Interviewer: The starting design is a nanobody against the outer-membrane lipoprotein carrier protein of Psychromonas ingrahamii.

The target is: ATDSQLLKEKLAKFSFINAEFSQQVSSPEGKILDDSQGMLAISRPGKFRWEVLMPEEELIVSDGQTMWMYSPFIEQVTLLNLSDAIQGTPFILLSGANESQWADYQVNKVNDQFIVKNIAGTVQDRSFIFEFNKSSQVSKFVVIEALGQRSEFKLSHKVLSKPWVEGFFDFSIPAGVEIDDQR

The nanobody is: QVQLQESGGGLVQAGGSLRLSCTTSGFIPRRAVVSWFRQAPGEEREFVGAIWTRSGSTDYADSVKGRFTISRDNAKNTFYLQMNSLKTEDTAVYYCARTDYSSANIPLTVWGQGTQVTVSS

Predicted complex (target, then binder):
């Protein structure tokens, strides 16, 4: 089986993610530039909630069609079509890609890492990496930017003992928030 | 709404220098990248270089390494492309672009309108 097929099979083993994350951004030289912590929930296909709790609150919610990017610090929400917003990001694969979307990516497994590159379009210098723990859950994913900056996300999975509350993957725009609708 | 304005284009002799400016409006979030691209007539848009605004890290296309430098005015929302040792092959419309990344690394890109650079022999 190809490395792409192997990754597809590993990701297909789950329909949900419920995890705490920590994120660290580093320079190509290894200096720490930024970090954050929060929660990640995914309900395939296409629904997710990315909530940063520290150092600055940020909320990204997808209901499977629309993605809301909410920044309380600047009191602004941006609305995007989900399909446009997540192409070329790890979320395209984590949230449940279809066959045509998988065809846009080249996968190479090196040791325990799946290195993923977007081969659709002309030039793409971003890559992402997936690692899995012994329970076959995604334990880490990494985004490597064109300049070599590295954003590493470590996941600590939590048991989902009951269904998500109604509206968990919906977003209601708070009063007074500037709306930037780019759909 | 984020907007970008390029300036500084013009006609210059081969071997000469030119500095382009890109001024961006609005708040620059913690994870923003300013990039330069160029497009010659009948060709696809080509990456020239980029600067990560928070870290100051830069990268350049092989065709311009050693000749072009990207920098930022810390007191202003202005980014520069210093082009030295210009060649006729550098003739193109130059565009700046700003990509804002969310904490989840989801990008949102805005493009400028472009400025013409013509390098004569």
């Amino acid at each position: 089986a190809t490395d792409s097929q192997l990754l597809k099979e590993k990701l297909a083993k789950f329909s949900f993610i419920n995890a705490e994350f920590s994120q660290q951004v580093s320079s190509p030289e290894g200096k720490i530039l930024d970090d954050s912590q929060g929660m990640l929930a995914i309900s395939r296909p296409g629904k997710f909630r990315w909530e940063v709790l520290m150092p600055e609150e940020e909320l990204i919610v997808s209901d499977g069609q629309t993605m809301w990017m909410y920044s309380p610090f600047i009191e602004q929400v941006t609305l995007l079509n989900l399909s446009d917003a997540i192409q070329g990001t790890p979320f395209i694969l984590l949230s449940g890609a279809n066959e045509s979307q998988w065809a846009d990516y080249q996968v190479n497994k090196v040791n325990d890492q799946f290195i993923v590159k977007n081969i659709a379009g002309t030039v793409q210098d971003r890559s992402f990496i997936f690692e899995f723990n012994k329970s076959s859950q995604v334990s880490k994913f990494v985004v490597i930017e064109a300049l070599g900056q590295r954003s590493e996300f470590k996941l600590s999975h939590k048991v989902l003992s009951k269904p998500w509350v109604e509206g968990f993957f919906d977003f209601s725009i708070p009063a007074g928030v500037e709306i930037d609708d780019q759909r | 709404q984020v907007q970008l304005q390029e300036s500084g284009g013009g006609l210059v002799q081969a071997g000469g220098s030119l500095r382009l400016s890109c001024t961006t409006s609005g708040f620059i979030p913690r994870r923003a990248v300013v990039s330069w691209f160029r497009q010659a007539p009948g060709e696809e848009r080509e990456f020239v270089g980029a600067i990560w605004t928070r870290s100051g890290s830069t990268d350049y296309a092989d065709s311009v390494k050693g000749r072009f430098t990207i920098s930022r005015d810390n007191a202003k929302n202005t980014f520069y492309l210093q082009m030295n040792s210009l060649k006729t092959e550098d003739t193109a419309v130059y565009y700046c672009a700003r990509t804002d990344y969310s904490s989840a690394n989801i990008p949102l890109t805005v493009w400028g309108q472009g400025t013409q650079v013509t390098v004569s022999s």

How does it sit?

Designer: All structures here are computed, so every binding effect is a prediction, not a measurement. Numbering runs sequentially along each chain, without an antibody scheme.

In CDR3, A104 and I106 occupy a hydrophobic patch formed by target W50, I60, M67 and F91. Binder S103 hydrogen-bonds to target Q23, W50 and E58, and binder N105 to target R126, E145 and S151. CDR1's F27 rests on target F73 and I74, and CDR2's W52 on target L147 and Q149. Binder R30, R31 and R54 form salt bridges with target D34. This design is our first reference.

Interviewer: What does I28W/V33S do?

Designer: Neither CDR1 residue has a steady target contact beforehand. Predicted binding is weaker, so the reference stays. The variant has no reliable placement to explain why, though losing valine might loosen the loop's support.

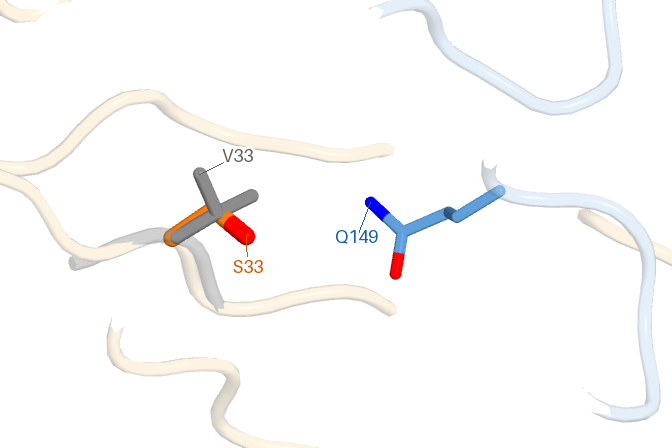
V33S near target Q149, with the old binder overlaid on the new pose, the old side chain gray, the new one orange and target residues blue. Dashes in these pictures mark polar contacts in a single prediction; some don't hold up in repeat predictions, and the text doesn't count them.

Interviewer: And S55T?

Designer: This CDR2 serine grazes target L33. Predicted binding is about the same, and serine stays. Threonine lies against target K31 and L33, and binder F37 meets target Q124, but these contacts apparently add little.

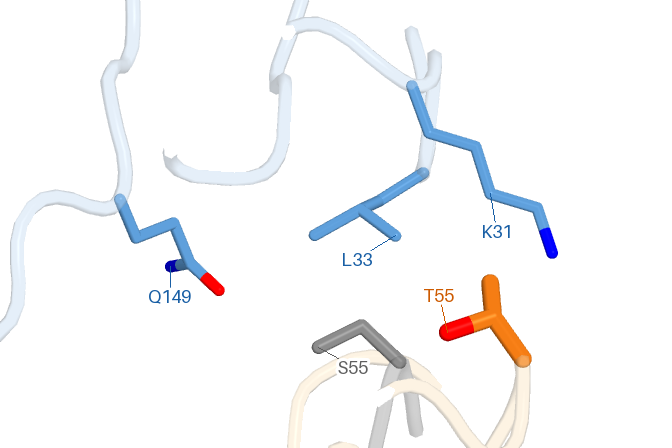
S55T with target K31, L33 and Q149.

Interviewer: What about I28W/P29Y?

Designer: Both CDR1 residues lack a steady partner. The pair leaves predicted binding essentially unchanged and is not kept. The pose shifts, with W28 against target T78 and Y29 against target E58 and M69. Binder R30 loses its salt bridge to target D34, which may offset the added aromatic packing.

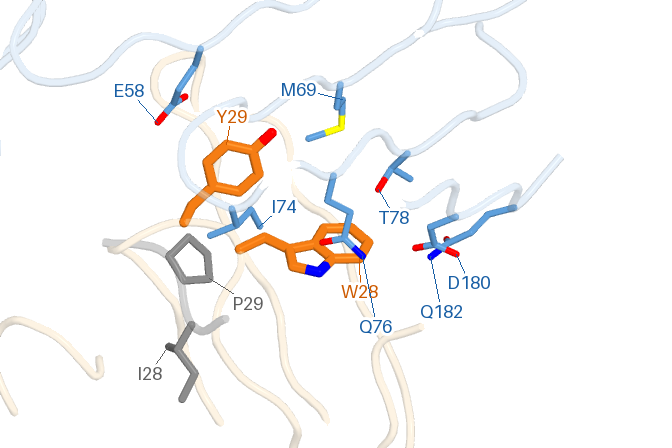
I28W/P29Y near target E58, M69 and T78, with the old binder overlaid on the new pose.

Interviewer: How does R31Q fare?

Designer: In CDR1, R31 hydrogen-bonds to target Q23 and pairs with target D34. Predicted binding holds level, and arginine stays. Glutamine only brushes target Q23, V25 and D34, while binder Q1 gains contacts with target E178, I179 and D180. This salt bridge seems dispensable.

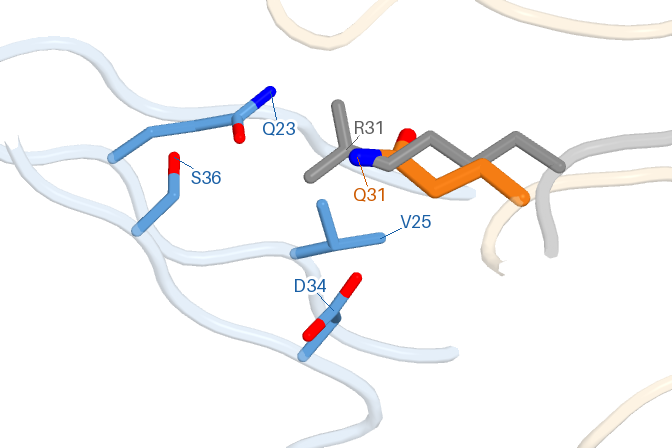
R31Q with target Q23, V25 and D34.

Interviewer: And A50S?

Designer: A50, in CDR2, makes glancing contact with target L147. With serine, predicted binding is weaker, so alanine remains. No dependable pose emerges, but a hydroxyl may be poorly accommodated at the base of this loop.

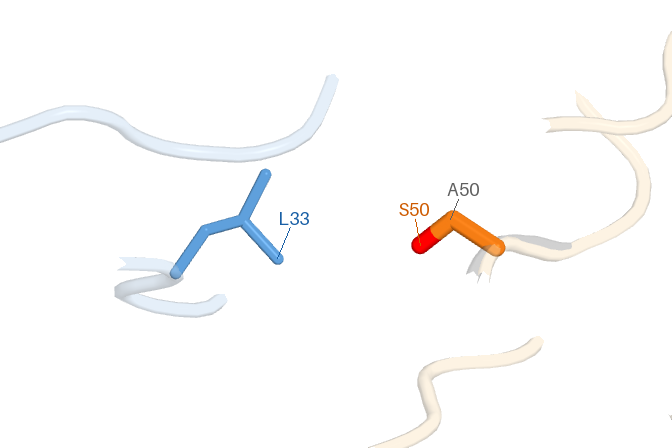
A50S near target L33, with the old binder overlaid on the new pose.

Interviewer: What happens with R31N?

Designer: It replaces the same arginine that engages target Q23 and D34. There is no appreciable change in predicted binding, and the reference stands. N31 hydrogen-bonds to target Q149 as binder W52 loses its own bond there. Binder F47 and R54 gain packing, while F27 leaves target I74. These exchanges plausibly cancel.

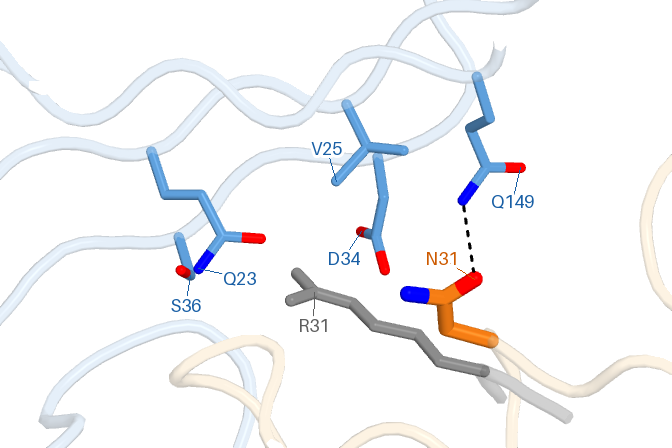
R31N with target Q23, D34 and Q149.

Interviewer: What about W52Y/N105G?

Designer: Binder W52 covers target L147 and Q149, hydrogen-bonding to the latter, while N105 links CDR3 to target R126, E145 and S151. The variant is predicted to bind more weakly and is dropped. Its placement is uncertain. Shrinking both side chains may remove too much support, but neither mutation can be blamed alone.

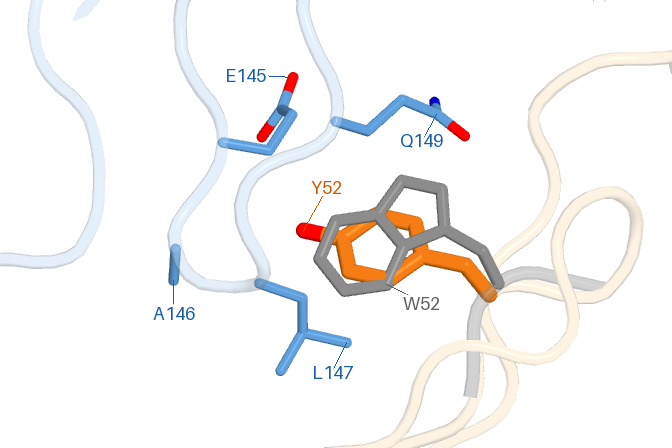
W52Y with target E145, L147 and Q149.

Interviewer: And R31F/W52Y?

Designer: This changes the arginine bonded to target Q23 and D34, along with the tryptophan on target L147 and Q149. Predicted binding weakens, so neither is kept. Without a trustworthy pose, contacts cannot explain the loss.

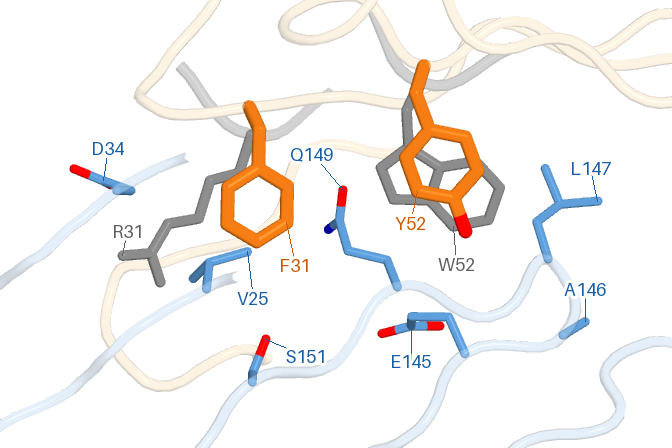
R31F/W52Y with target V25, D34, L147 and Q149.

Interviewer: What does T58L/A104W do?

Designer: CDR2's T58 has no lasting contact, while CDR3's A104 nestles against target W50 and F91. Predicted binding is similar, and the reference is unchanged. In a shifted pose, W104 reaches target W50, I60 and M69, and the L58 backbone bonds to target K31. Binder R30 and R31 find new packing, but R30 loses target D34 and W52 loses target Q149. The patch seems to accept a larger side chain at the cost of contacts elsewhere.

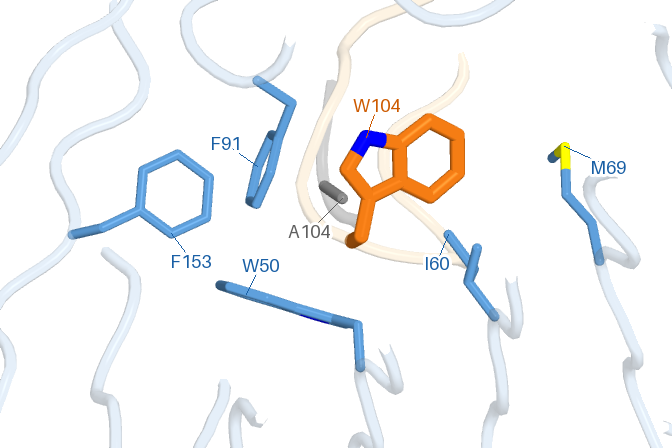
A104W with target W50, I60, M69 and F91.

Interviewer: How about P29Y/R54N?

Designer: CDR1's P29 has no regular partner, and CDR2's R54 forms a salt bridge with target D34. Predicted binding is far stronger, and this becomes the reference. Y29 lies against target E58 and M69, while N54 hydrogen-bonds to target Q149, a bond that binder W52 gives up. Binder R31 trades target Q23 and D34 for packing against target V25.

Tyrosine may fill unused space, while a short neutral amide may relieve the crowding of arginines. Neither earns the credit alone, especially as Y29 makes the same contacts in I28W/P29Y without a predicted gain.

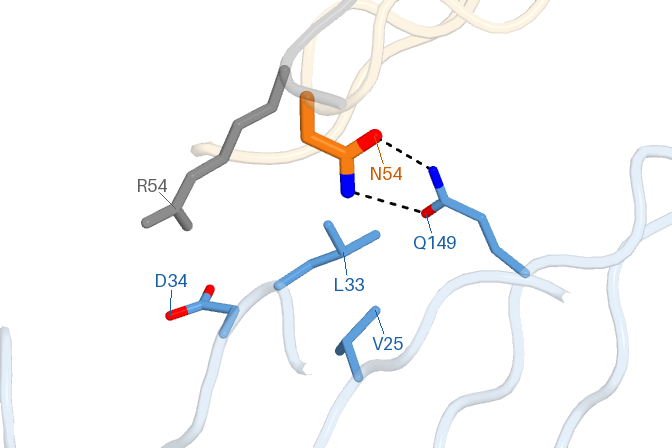
R54N with target L33, D34 and Q149.

Interviewer: And I106F?

Designer: In the new reference, CDR3's I106 sits against target I60, M67 and M69. Predicted binding becomes far weaker, so isoleucine stays. Phenylalanine touches target F48, I60, M67, A85, I86 and F91, but the nanobody adopts a different pose. The ring probably fits only by displacing the rest of the interface, so more hydrophobic contact need not mean a better fit.

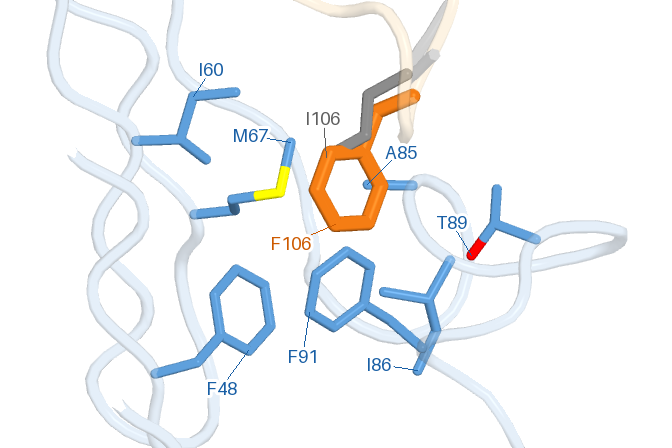
I106F with target F48, I60, M67 and F91.

Interviewer: What about I28W alone?

Designer: Binder I28 now rests on target I74. Tryptophan gives stronger predicted binding and joins the reference. It hydrogen-bonds to target D180, while target D34 gains a hydrogen bond from binder N54 and loses its salt bridge with binder R30. The indole offers a donor that isoleucine lacks. Since the earlier pairs containing I28W bring no gain, the benefit probably depends on how its neighbors position the loop.

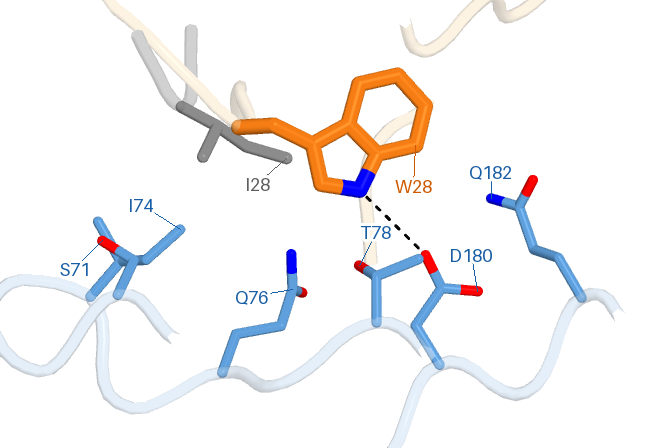
I28W with target I74, T78 and D180.

Interviewer: And N105G alone?

Designer: Binder N105 touches target V143 and hydrogen-bonds to target E145 and S151, with a backbone bond to target R126. Predicted binding hardly moves, and asparagine is retained. Glycine keeps only the backbone bond. Binder R31 picks up target S151, perhaps compensating, although binder Q1 and N54 lose bonds to target E178 and D34, respectively. The asparagine side chain looks less essential than its contacts suggest.

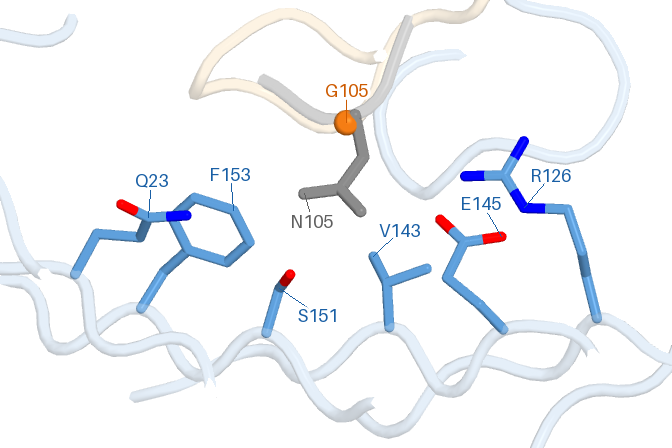
N105G with target R126, V143, E145 and S151.

Interviewer: What happens with R31M/N54T?

Designer: Both binder residues hydrogen-bond to target Q149. R31 also leans on target V25, and N54 bonds to target D34. Predicted binding is far weaker, and the pair is discarded. No pose is reliable. Disrupting both partners of target Q149 could be costly, but the separate effects are unknown.

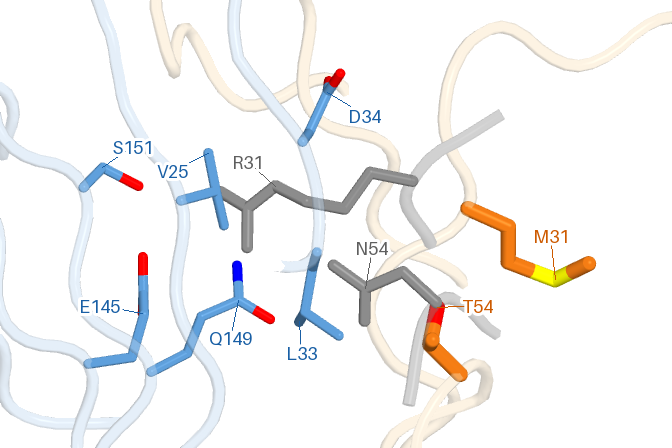
R31M/N54T with target V25, D34 and Q149.

Interviewer: And W52Y alone?

Designer: Binder W52 now lies across target E145, L147 and Q149 and bonds to the backbone of target A146. Predicted binding is slightly stronger, so the mutation is kept. Tyrosine preserves the packing against target L147 and Q149 and hydrogen-bonds to target E145. Binder N105 and I106 gain contacts, while N54 loses its bond to target D34 and S103 its backbone bond to target Q23. The hydroxyl may suit the carboxylate, though only in some settings, given the weaker predictions for both earlier pairs containing W52Y.

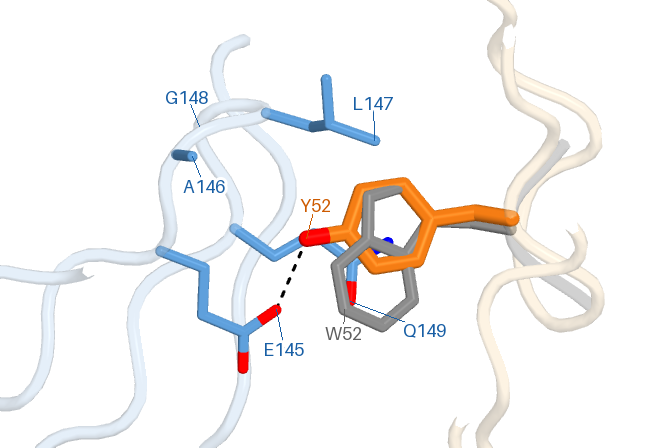
W52Y with target E145, A146, L147 and Q149.

Interviewer: Which design comes out best overall?

Designer: The one carrying I28W/P29Y/W52Y/R54N. Its predicted binding is far stronger than the starting design's, and its interface is modeled with confidence.

Its sequence is: QVQLQESGGGLVQAGGSLRLSCTTSGFWYRRAVVSWFRQAPGEEREFVGAIYTNSGSTDYADSVKGRFTISRDNAKNTFYLQMNSLKTEDTAVYYCARTDYSSANIPLTVWGQGTQVTVSS

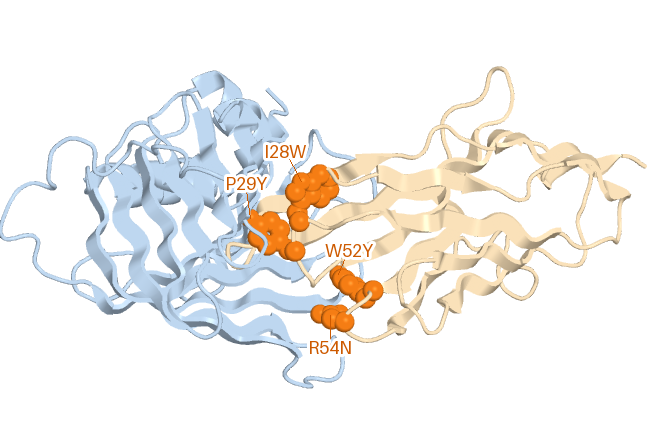
The whole final complex, with the target pale blue, the binder pale orange and side chains that differ from the start as orange spheres.

Interviewer: What does this target want from a binder?

Designer: The predictions favor compact hydrophobic side chains in CDR3, with A104 on target W50 and F91, I106 on target I60, M67, M69 and F91, and L108 on target M69, T78 and L80. Beside them, binder S103 and N105 supply hydrogen bonds, although glycine is tolerated at 105.

Around that core, they favor aromatics with polar groups: W28 bonding to target T78 and D180, Y29 against target E58 and M69, and Y52 bonding to target E145 while covering target L147 and Q149. Binder N54, favored together with Y29, bonds to target Q149, as does binder R31. Binder R30 and R31 end up paired with target E56 and E145, so the original salt bridges to target D34 appear unnecessary.

The predictions argue against phenylalanine at binder position 106, serine at 50, and the pairs R31M/N54T, I28W/V33S, W52Y/N105G and R31F/W52Y in the settings tried. A mutation from an unfavorable pair can still help in another background, so each needs judging alongside its neighbors.